Side-chain replacements in a minibinder against a DUF4253 domain

The starting design is a 63-residue minibinder of three helices, which lays its second helix across a DUF4253 domain-containing protein from Kitasatospora. All structures and binding outcomes described here are predictions, with no affinity measurements behind them.

Target sequence: MGYHGWWMLGVVPDGAAAAVRWPGRPAGAAASLAWWREHPGADRERLRVLFESWGHEEGEEEQLDETRWELLRMLEGRPEQERWAFGVRKAFPFHALAFALGPDGVERLPGWAGEFVWDAGQVRERLPEVEAVLGVTGAAREAAFGRAAEWLAGVGDGDGQVAELFEEPLRVLRAAARAGEGAMGVEMVF

Starting binder sequence: MSDEEKFIKTVKELKKELDSLPNSSPSAFEILLEILKTIRDYFIKHGLPLSSFRDFLQYFAKL

The predicted pose of the binder on its target:
Amino acid sequence: MGYHGWWMLGVVPDGAAAAVRWPGRPAGAAASLAWWREHPGADRERLRVLFESWGHEEGEEEQLDETRWELLRMLEGRPEQERWAFGVRKAFPFHALAFALGPDGVERLPGWAGEFVWDAGQVRERLPEVEAVLGVTGAAREAAFGRAAEWLAGVGDGDGQVAELFEEPLRVLRAAARAGEGAMGVEMVF
Amino acid sequence: MSDEEKFIKTVKELKKELDSLPNSSPSAFEILLEILKTIRDYFIKHGLPLSSFRDFLQYFAKL
């Protein structure tokens, strides 16, 4: 009966990034990451408040809602291997990934807070960096997955498959790169 | 039943179905798209501004 935050990713035509109005990172993004770096011991409640502040200005959010609609329409009819969605009860999935990665990892991911639109050139050029951030192995993987699971358990969604938060975005971006197409991500409440 | 009542009922049924699925099943993706399509079609039919989409999703999340 409660809501879920959904992170939805997919392959879009190369022209999608030029066809939509994407505002980029919100003005407060750099300040929020700087605060987080200065407070490495911040507890879960403080980080929850920080992550929930990761929005755009009111006017930009209104425009972004229209852009999210346009991008999601482009996913209709896409094959399953070219799209992915992940839902979390009463929270957004990206926050679990953010908790796992810390401010440096979040800063290196596409767009802001899980939301982006890239053309084919950007996908090709930037995928290696996303591989470096999300493609953790060994002890680093165990630590990152443990932190993501800790976050999800804290919001009461302990059944979530944390591996998907790292692996599925890479799968979608790799599919976009192979197809010579763009990629998108949005977060929405359902 | 009014158009509005039919719309709300449809969206509630899709939400209930969505909540019964695993966090990331391919079926969940299809239901998410169907919810969005249902909302878009209703807004267009009734001349509602798509800028109200966020407010409706917040209302929807509480259904």

From the second helix, the binder's Phe29, Leu32 and Leu36 cover a largely nonpolar target surface that includes Trp6, Met8, Leu72, Leu75 and Phe190. In the preceding loop, binder Asn23 hydrogen-bonds to target Gly87 and Asp157, while the third helix reaches the target's Tyr3, Asp65 and Trp69. Each step makes several replacements in the parent, the best design so far, and is judged against it.

Step 1, L18W/E30W, gives a large predicted loss of binding. Trp18, in the first helix, keeps the leucine's contact with target Trp6 and adds Phe190. Trp30 only grazes target Arg83, with which the glutamate formed a salt bridge, and binder Leu36 leaves target Leu72. The added aromatic surface may be poor compensation for these contacts.

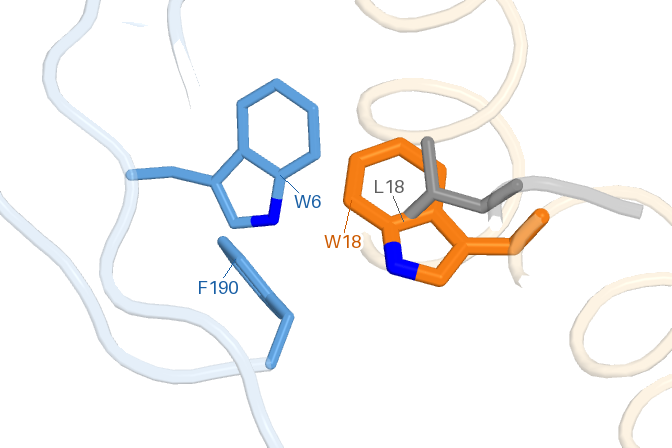
L18W beside target Trp6 and Phe190, with the old side chain gray, the new one orange and target residues blue. Throughout, dashed lines are the polar contacts of just the one model drawn; the text follows the consensus of the predictions, so the two can differ.

With S27R/L57A in step 2, predicted binding is improved, and the variant becomes the parent. Position 27 has no lasting target contact before or after, and the third helix's Ala57, like the leucine, only brushes target Val189. Binder Ser24, however, gains hydrogen bonds to target Trp84 and the Ala85 backbone, so the benefit may be indirect.

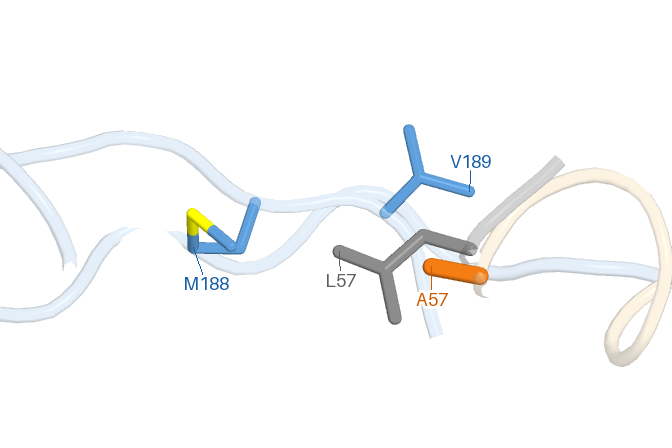
L57A with target Met188 and Val189.

Step 3 introduces N23P/P26A/L36I, and predicted binding is reduced. Pro23 retains a backbone hydrogen bond to target Gly87 but lacks the amide side chain that bonded to Gly87 and Asp157. Ala26 still lies against target Glu80, and Ile36 adds Met8 to the leucine's partners. The loop's missing bonds are a plausible cause, although no replacement is isolated.

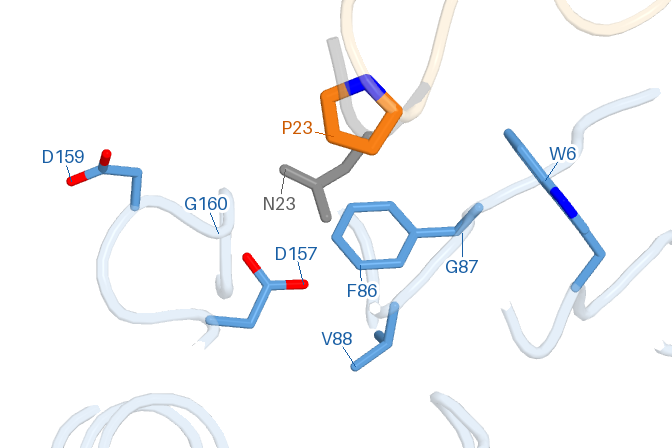
N23P among target Phe86, Gly87, Asp157 and neighboring residues.

N23F/E30D, in step 4, also brings a predicted loss. Phe23 rests on target His4 and Gly87 without any of the asparagine's hydrogen bonds, and binder Ser24 loses its bonds to target Trp84 and Ala85. Since the shorter Asp30 preserves the salt bridge to target Arg83, suspicion falls mainly on the bulky ring in the loop.

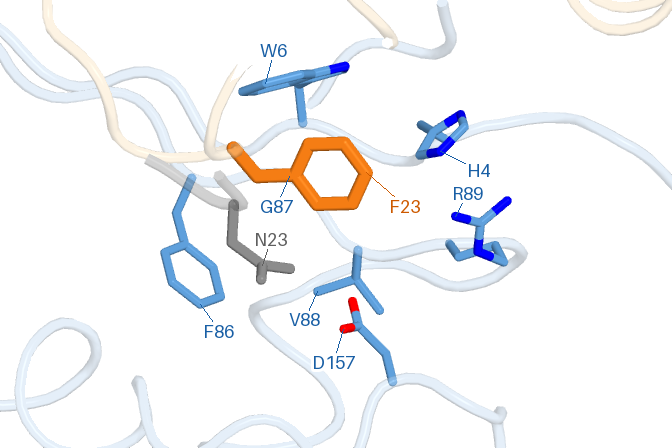
N23F with target residues including His4, Phe86, Gly87 and Asp157.

In step 5, K15R/N23Q leaves predicted binding essentially unchanged, and the parent is kept. Gln23 preserves the bonds to target Gly87 and exchanges Asp157 for the backbone of Gln161. Arg15 bonds to the target backbone at Tyr3 and Phe190, where the lysine bonded to Gly2 and His4. Both replacements conserve their chemistry and appear to trade comparable interactions.

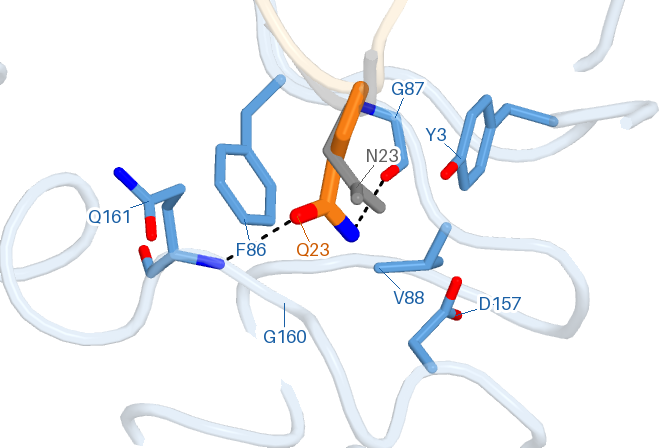
N23Q with target residues including Tyr3, Gly87, Asp157 and Gln161.

Step 6 tests I44E/A61L, and the resulting predicted gain makes it the new parent. The binder shifts, and Leu61 in the third helix lies against target Phe190, whereas the alanine touched Tyr3. Glu44 brings a negative charge to the edge of target Arg73, where the isoleucine had no stable contact, and binder Leu33 gains target Leu72 and Arg83. Fuller nonpolar packing and charge complementarity could both contribute.

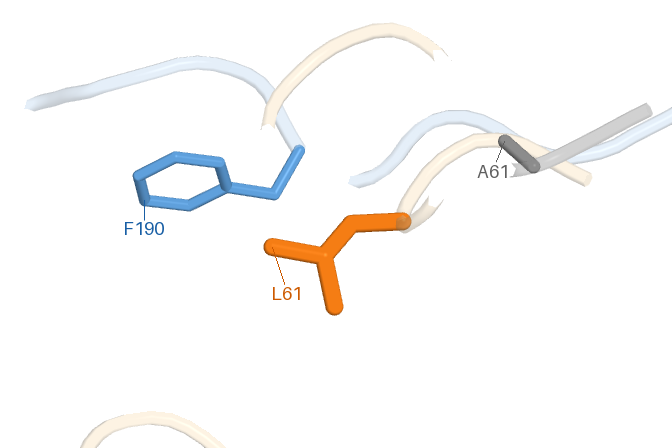
A61L beside target Phe190, with the old binder overlaid on the new pose.

For F53H/L61A in step 7, predicted binding is reduced. His53 keeps the phenylalanine's contact with target Trp69, touches Met188 and hydrogen-bonds to Asp65, but Ala61 no longer reaches target Phe190. The binder moves, and its Leu33 gives up the contacts just acquired. This is consistent with a useful role for Leu61, though the polar histidine may share responsibility.

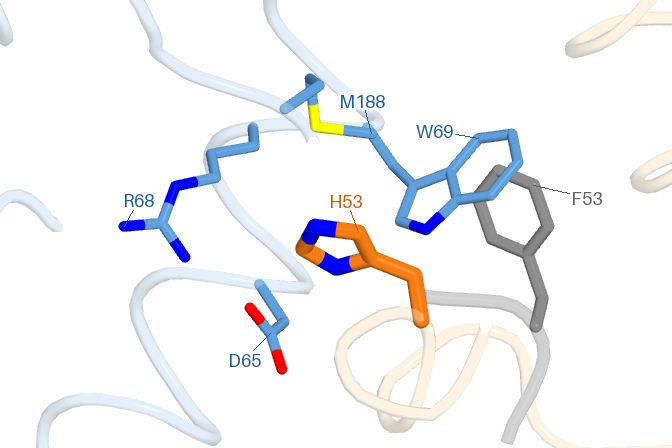
F53H with target Asp65, Arg68, Trp69 and Met188, the old binder overlaid on the new pose.

Step 8, K37L/K62R, produces a large predicted loss. Leu37 lies against target Arg73, removing a positive charge that sat near Glu76. Near the binder's C-terminus, Lys62 covered target Tyr3, Val189 and Phe190, but Arg62 finds no lasting partner in the altered pose. Binder Arg40 also loses its salt bridge to target Glu76, so the cost may lie in the rearrangement as a whole.

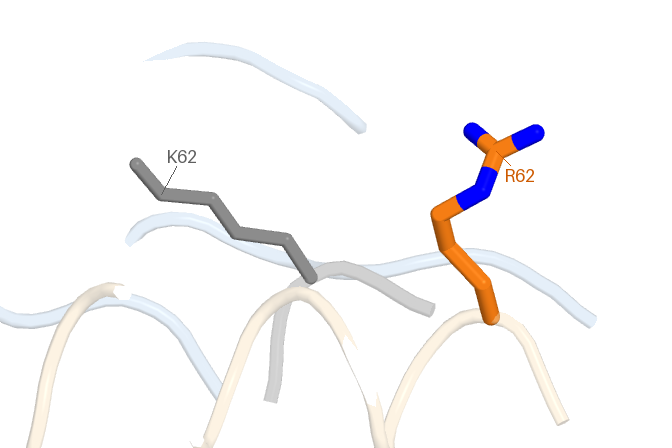
K62R, with the old binder overlaid on the new pose and no target residue near enough to draw.

P26V/F29Y in step 9 sharply reduces predicted binding. Val26 touches target Glu80 as the proline did. Tyr29 keeps the phenylalanine's contacts with target Met8 and Arg83 through Ala85, but loses Leu72 and Leu75 as the binder shifts. A hydroxyl is probably unwelcome in this nonpolar pocket, although losing the rigid proline near the start of the helix could also matter.

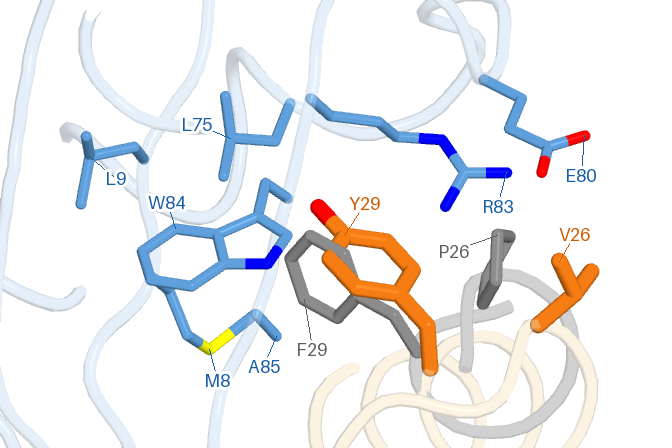
F29Y and P26V with target residues including Met8, Leu75, Glu80, Arg83 and Trp84.

Step 10 combines N23A/Q58Y/K62R for a predicted gain, and all three pass into the parent. Asn23 was by now only resting on target Gly87; Ala23 also fits against His4 and Trp6 and bonds through its backbone to Asp159. Its neighbor Ser24 exchanges target Glu164 for hydrogen bonds to Gly87 and Asp159.

In the third helix, Tyr58 retains the glutamine's contacts with target Trp69 and Phe190, adds Met188, and hydrogen-bonds to Asp65 and Trp69, a mixed site that suits a ring with a polar tip. Arg62 now lies on target Tyr3 and Phe190 and bonds to the Val189 backbone. Credit cannot be divided, but the contrast with step 8 suggests that this arginine's effect depends on its surroundings.

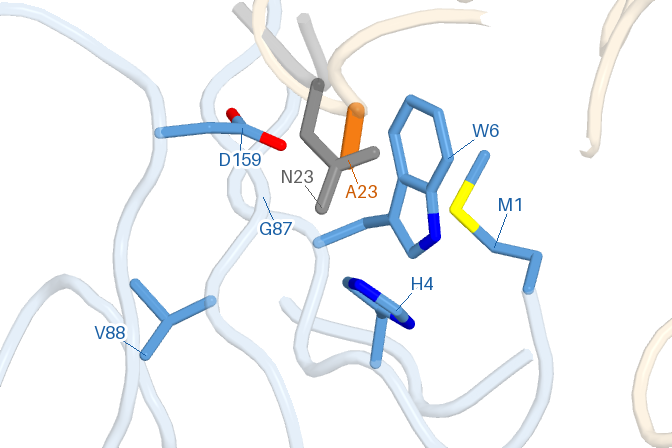
N23A with target residues including His4, Trp6, Gly87 and Asp159.

In step 11, L36I/R62G greatly reduces predicted binding. Ile36 adds target Met8 and Phe190 to the leucine's Trp69 and Leu72, but Gly62, lacking a side chain, surrenders the arginine's contacts and merely skims target Met1. The pose changes, and the binder's loop loses bonds to target Gly87 and Asp159. Removing the arginine is a likely cause, yet isoleucine at 36 has now accompanied two predicted losses.

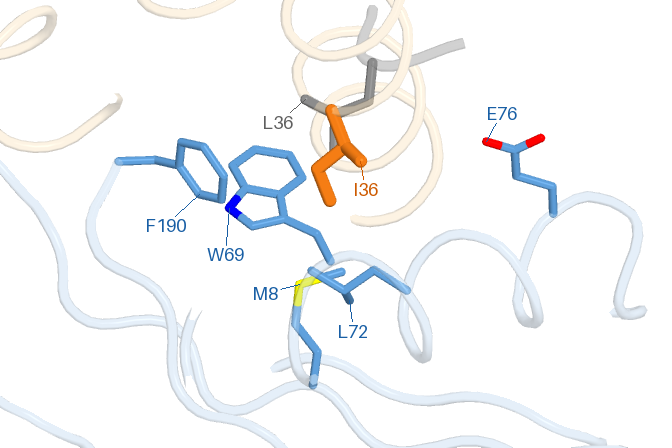
L36I with target Met8, Trp69, Leu72, Glu76 and Phe190.

A28R/E44Y/Y58H, in step 12, gives a large predicted loss. Arg28 reaches beyond the alanine's faint contact with target Trp6 to form a salt bridge with Asp159. However, Tyr44 forfeits the bridge that Glu44 now makes with target Arg73, and the smaller His58 loses the tyrosine's hold on target Asp65 and Trp69. With the binder displaced, the new charge pair apparently cannot offset these losses.

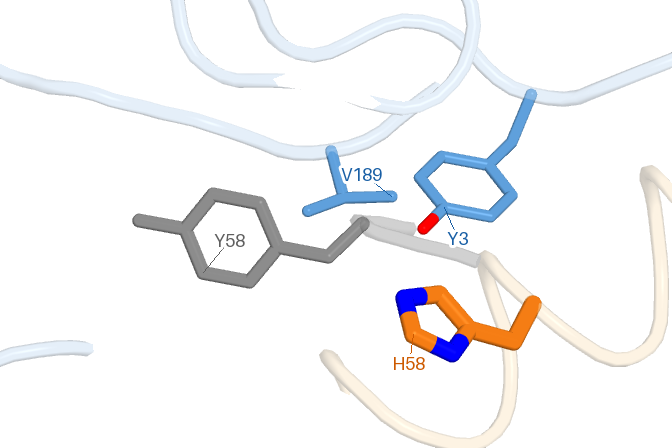
Y58H with target Tyr3 and Val189, the old binder overlaid on the new pose.

Step 13, P26M/L32R/R54Y, yields a large predicted loss, and the variant cannot be placed reliably on the target. In the parent, Pro26 touches target Glu80, Leu32 lies on Trp6 and Phe190, and Arg54 pairs with Glu66. Putting a charge between aromatic rings while removing a salt bridge could well be costly, but there are no trustworthy new contacts to confirm this.

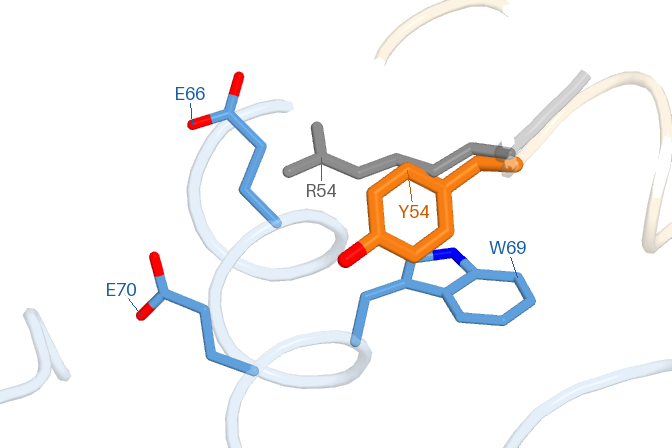
R54Y with target Glu66, Trp69 and Glu70, the variant overlaid on the parent's pose.

With A23S/A28K/L63N in step 14, predicted binding is again much reduced. Ser23 loses the alanine's fit against target His4, Trp6 and Gly87, and Lys28 lies on Trp6, which Ala28 scarcely met. The terminal Asn63 drops a marginal contact with target Met1. As the binder shifts, its Ser24 loses bonds to target Gly87 and Asp159, suggesting that added bulk or polarity nearby unseats the loop.

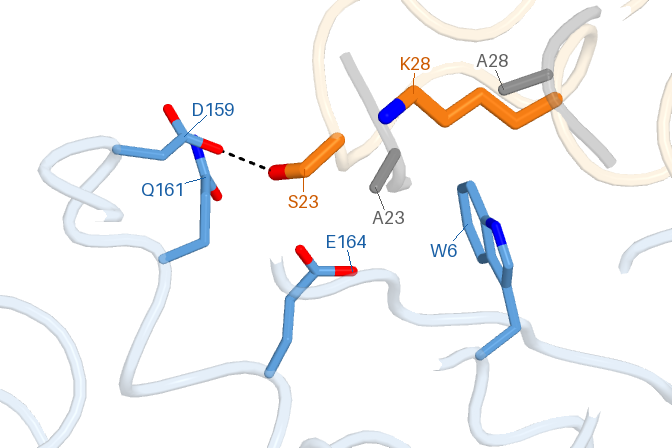
A23S and A28K with target Trp6, Asp159, Gln161 and Glu164, the old binder overlaid on the new pose.

Step 15 makes K37H/R40E and incurs a large predicted loss. His37 stays against target Glu76 and adds a hydrogen bond. Glu40 replaces the arginine's bridge to Glu76 with one to target Arg73, removing a like-charge repulsion. These local contacts look reasonable and do not explain the result, although the binder's distant loop loses contacts with target Trp6 and Asp159.

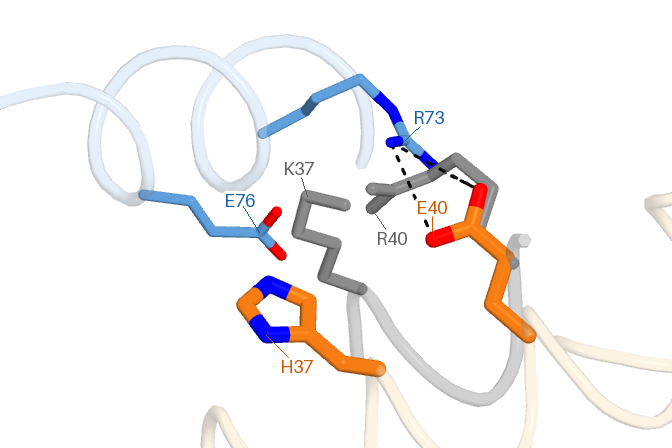
R40E and K37H with target Arg73 and Glu76.

In step 16, D19Y/L21M/S24Y strongly reduces predicted binding. Tyr19 gains contacts that the aspartate lacked, with target Met1, Gly2, His4 and Phe190, while position 21 remains off the interface. Tyr24 lies on target Phe86, Gln161 and Glu164 in a shifted pose, losing the serine's hydrogen bonds to Gly87, Asp159 and Gly160. A small hydroxyl side chain seems to suit this site better than a ring.

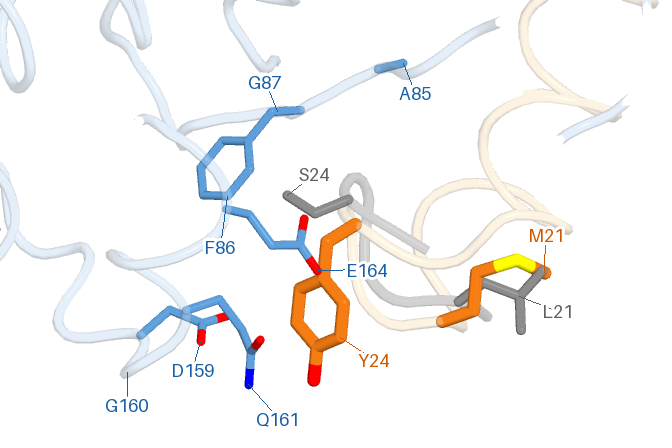
S24Y and L21M with target residues including Phe86, Gly87, Asp159, Gln161 and Glu164.

The best design is therefore that of step 10, carrying N23A/S27R/I44E/L57A/Q58Y/A61L/K62R. Its predicted binding is greatly improved over the start, and its interface is modelled with confidence.

Final binder sequence: MSDEEKFIKTVKELKKELDSLPASSPRAFEILLEILKTIRDYFEKHGLPLSSFRDFAYYFLRL

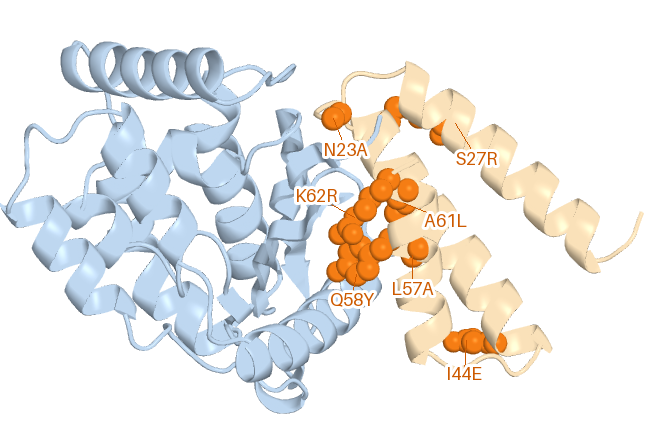
The final complex, with the target pale blue, the binder pale orange and side chains that differ from the start as orange spheres.

The predictions favor a nonpolar second helix, with binder Phe29 in the pocket formed by the target's Met8, Leu75 and Trp84, and leucines at 32, 33 and 36 covering target Trp6, Phe190, Leu72 and Trp69. In the loop they favor a small Ala23 and a hydrogen-bonding Ser24 against target Gly87 and Asp159. The third helix does best with Tyr58 at target Asp65 and Trp69, and with the long side chains of Leu61 and Arg62 on target Phe190. Around this core, binder Lys37 and Arg40 face target Glu76, Glu44 pairs with target Arg73, and Arg54 with target Glu66.

Because replacements were always combined, the cautions remain inferences. The predictions disfavor polar groups at binder positions 29 and 32, rings at 23 and 24, long basic side chains at 28, smaller residues at 58, 61 and 62, and loss of the positive charges at 37 and 40. Above all, they disfavor new local contacts that come at the cost of the loop's hold on the target.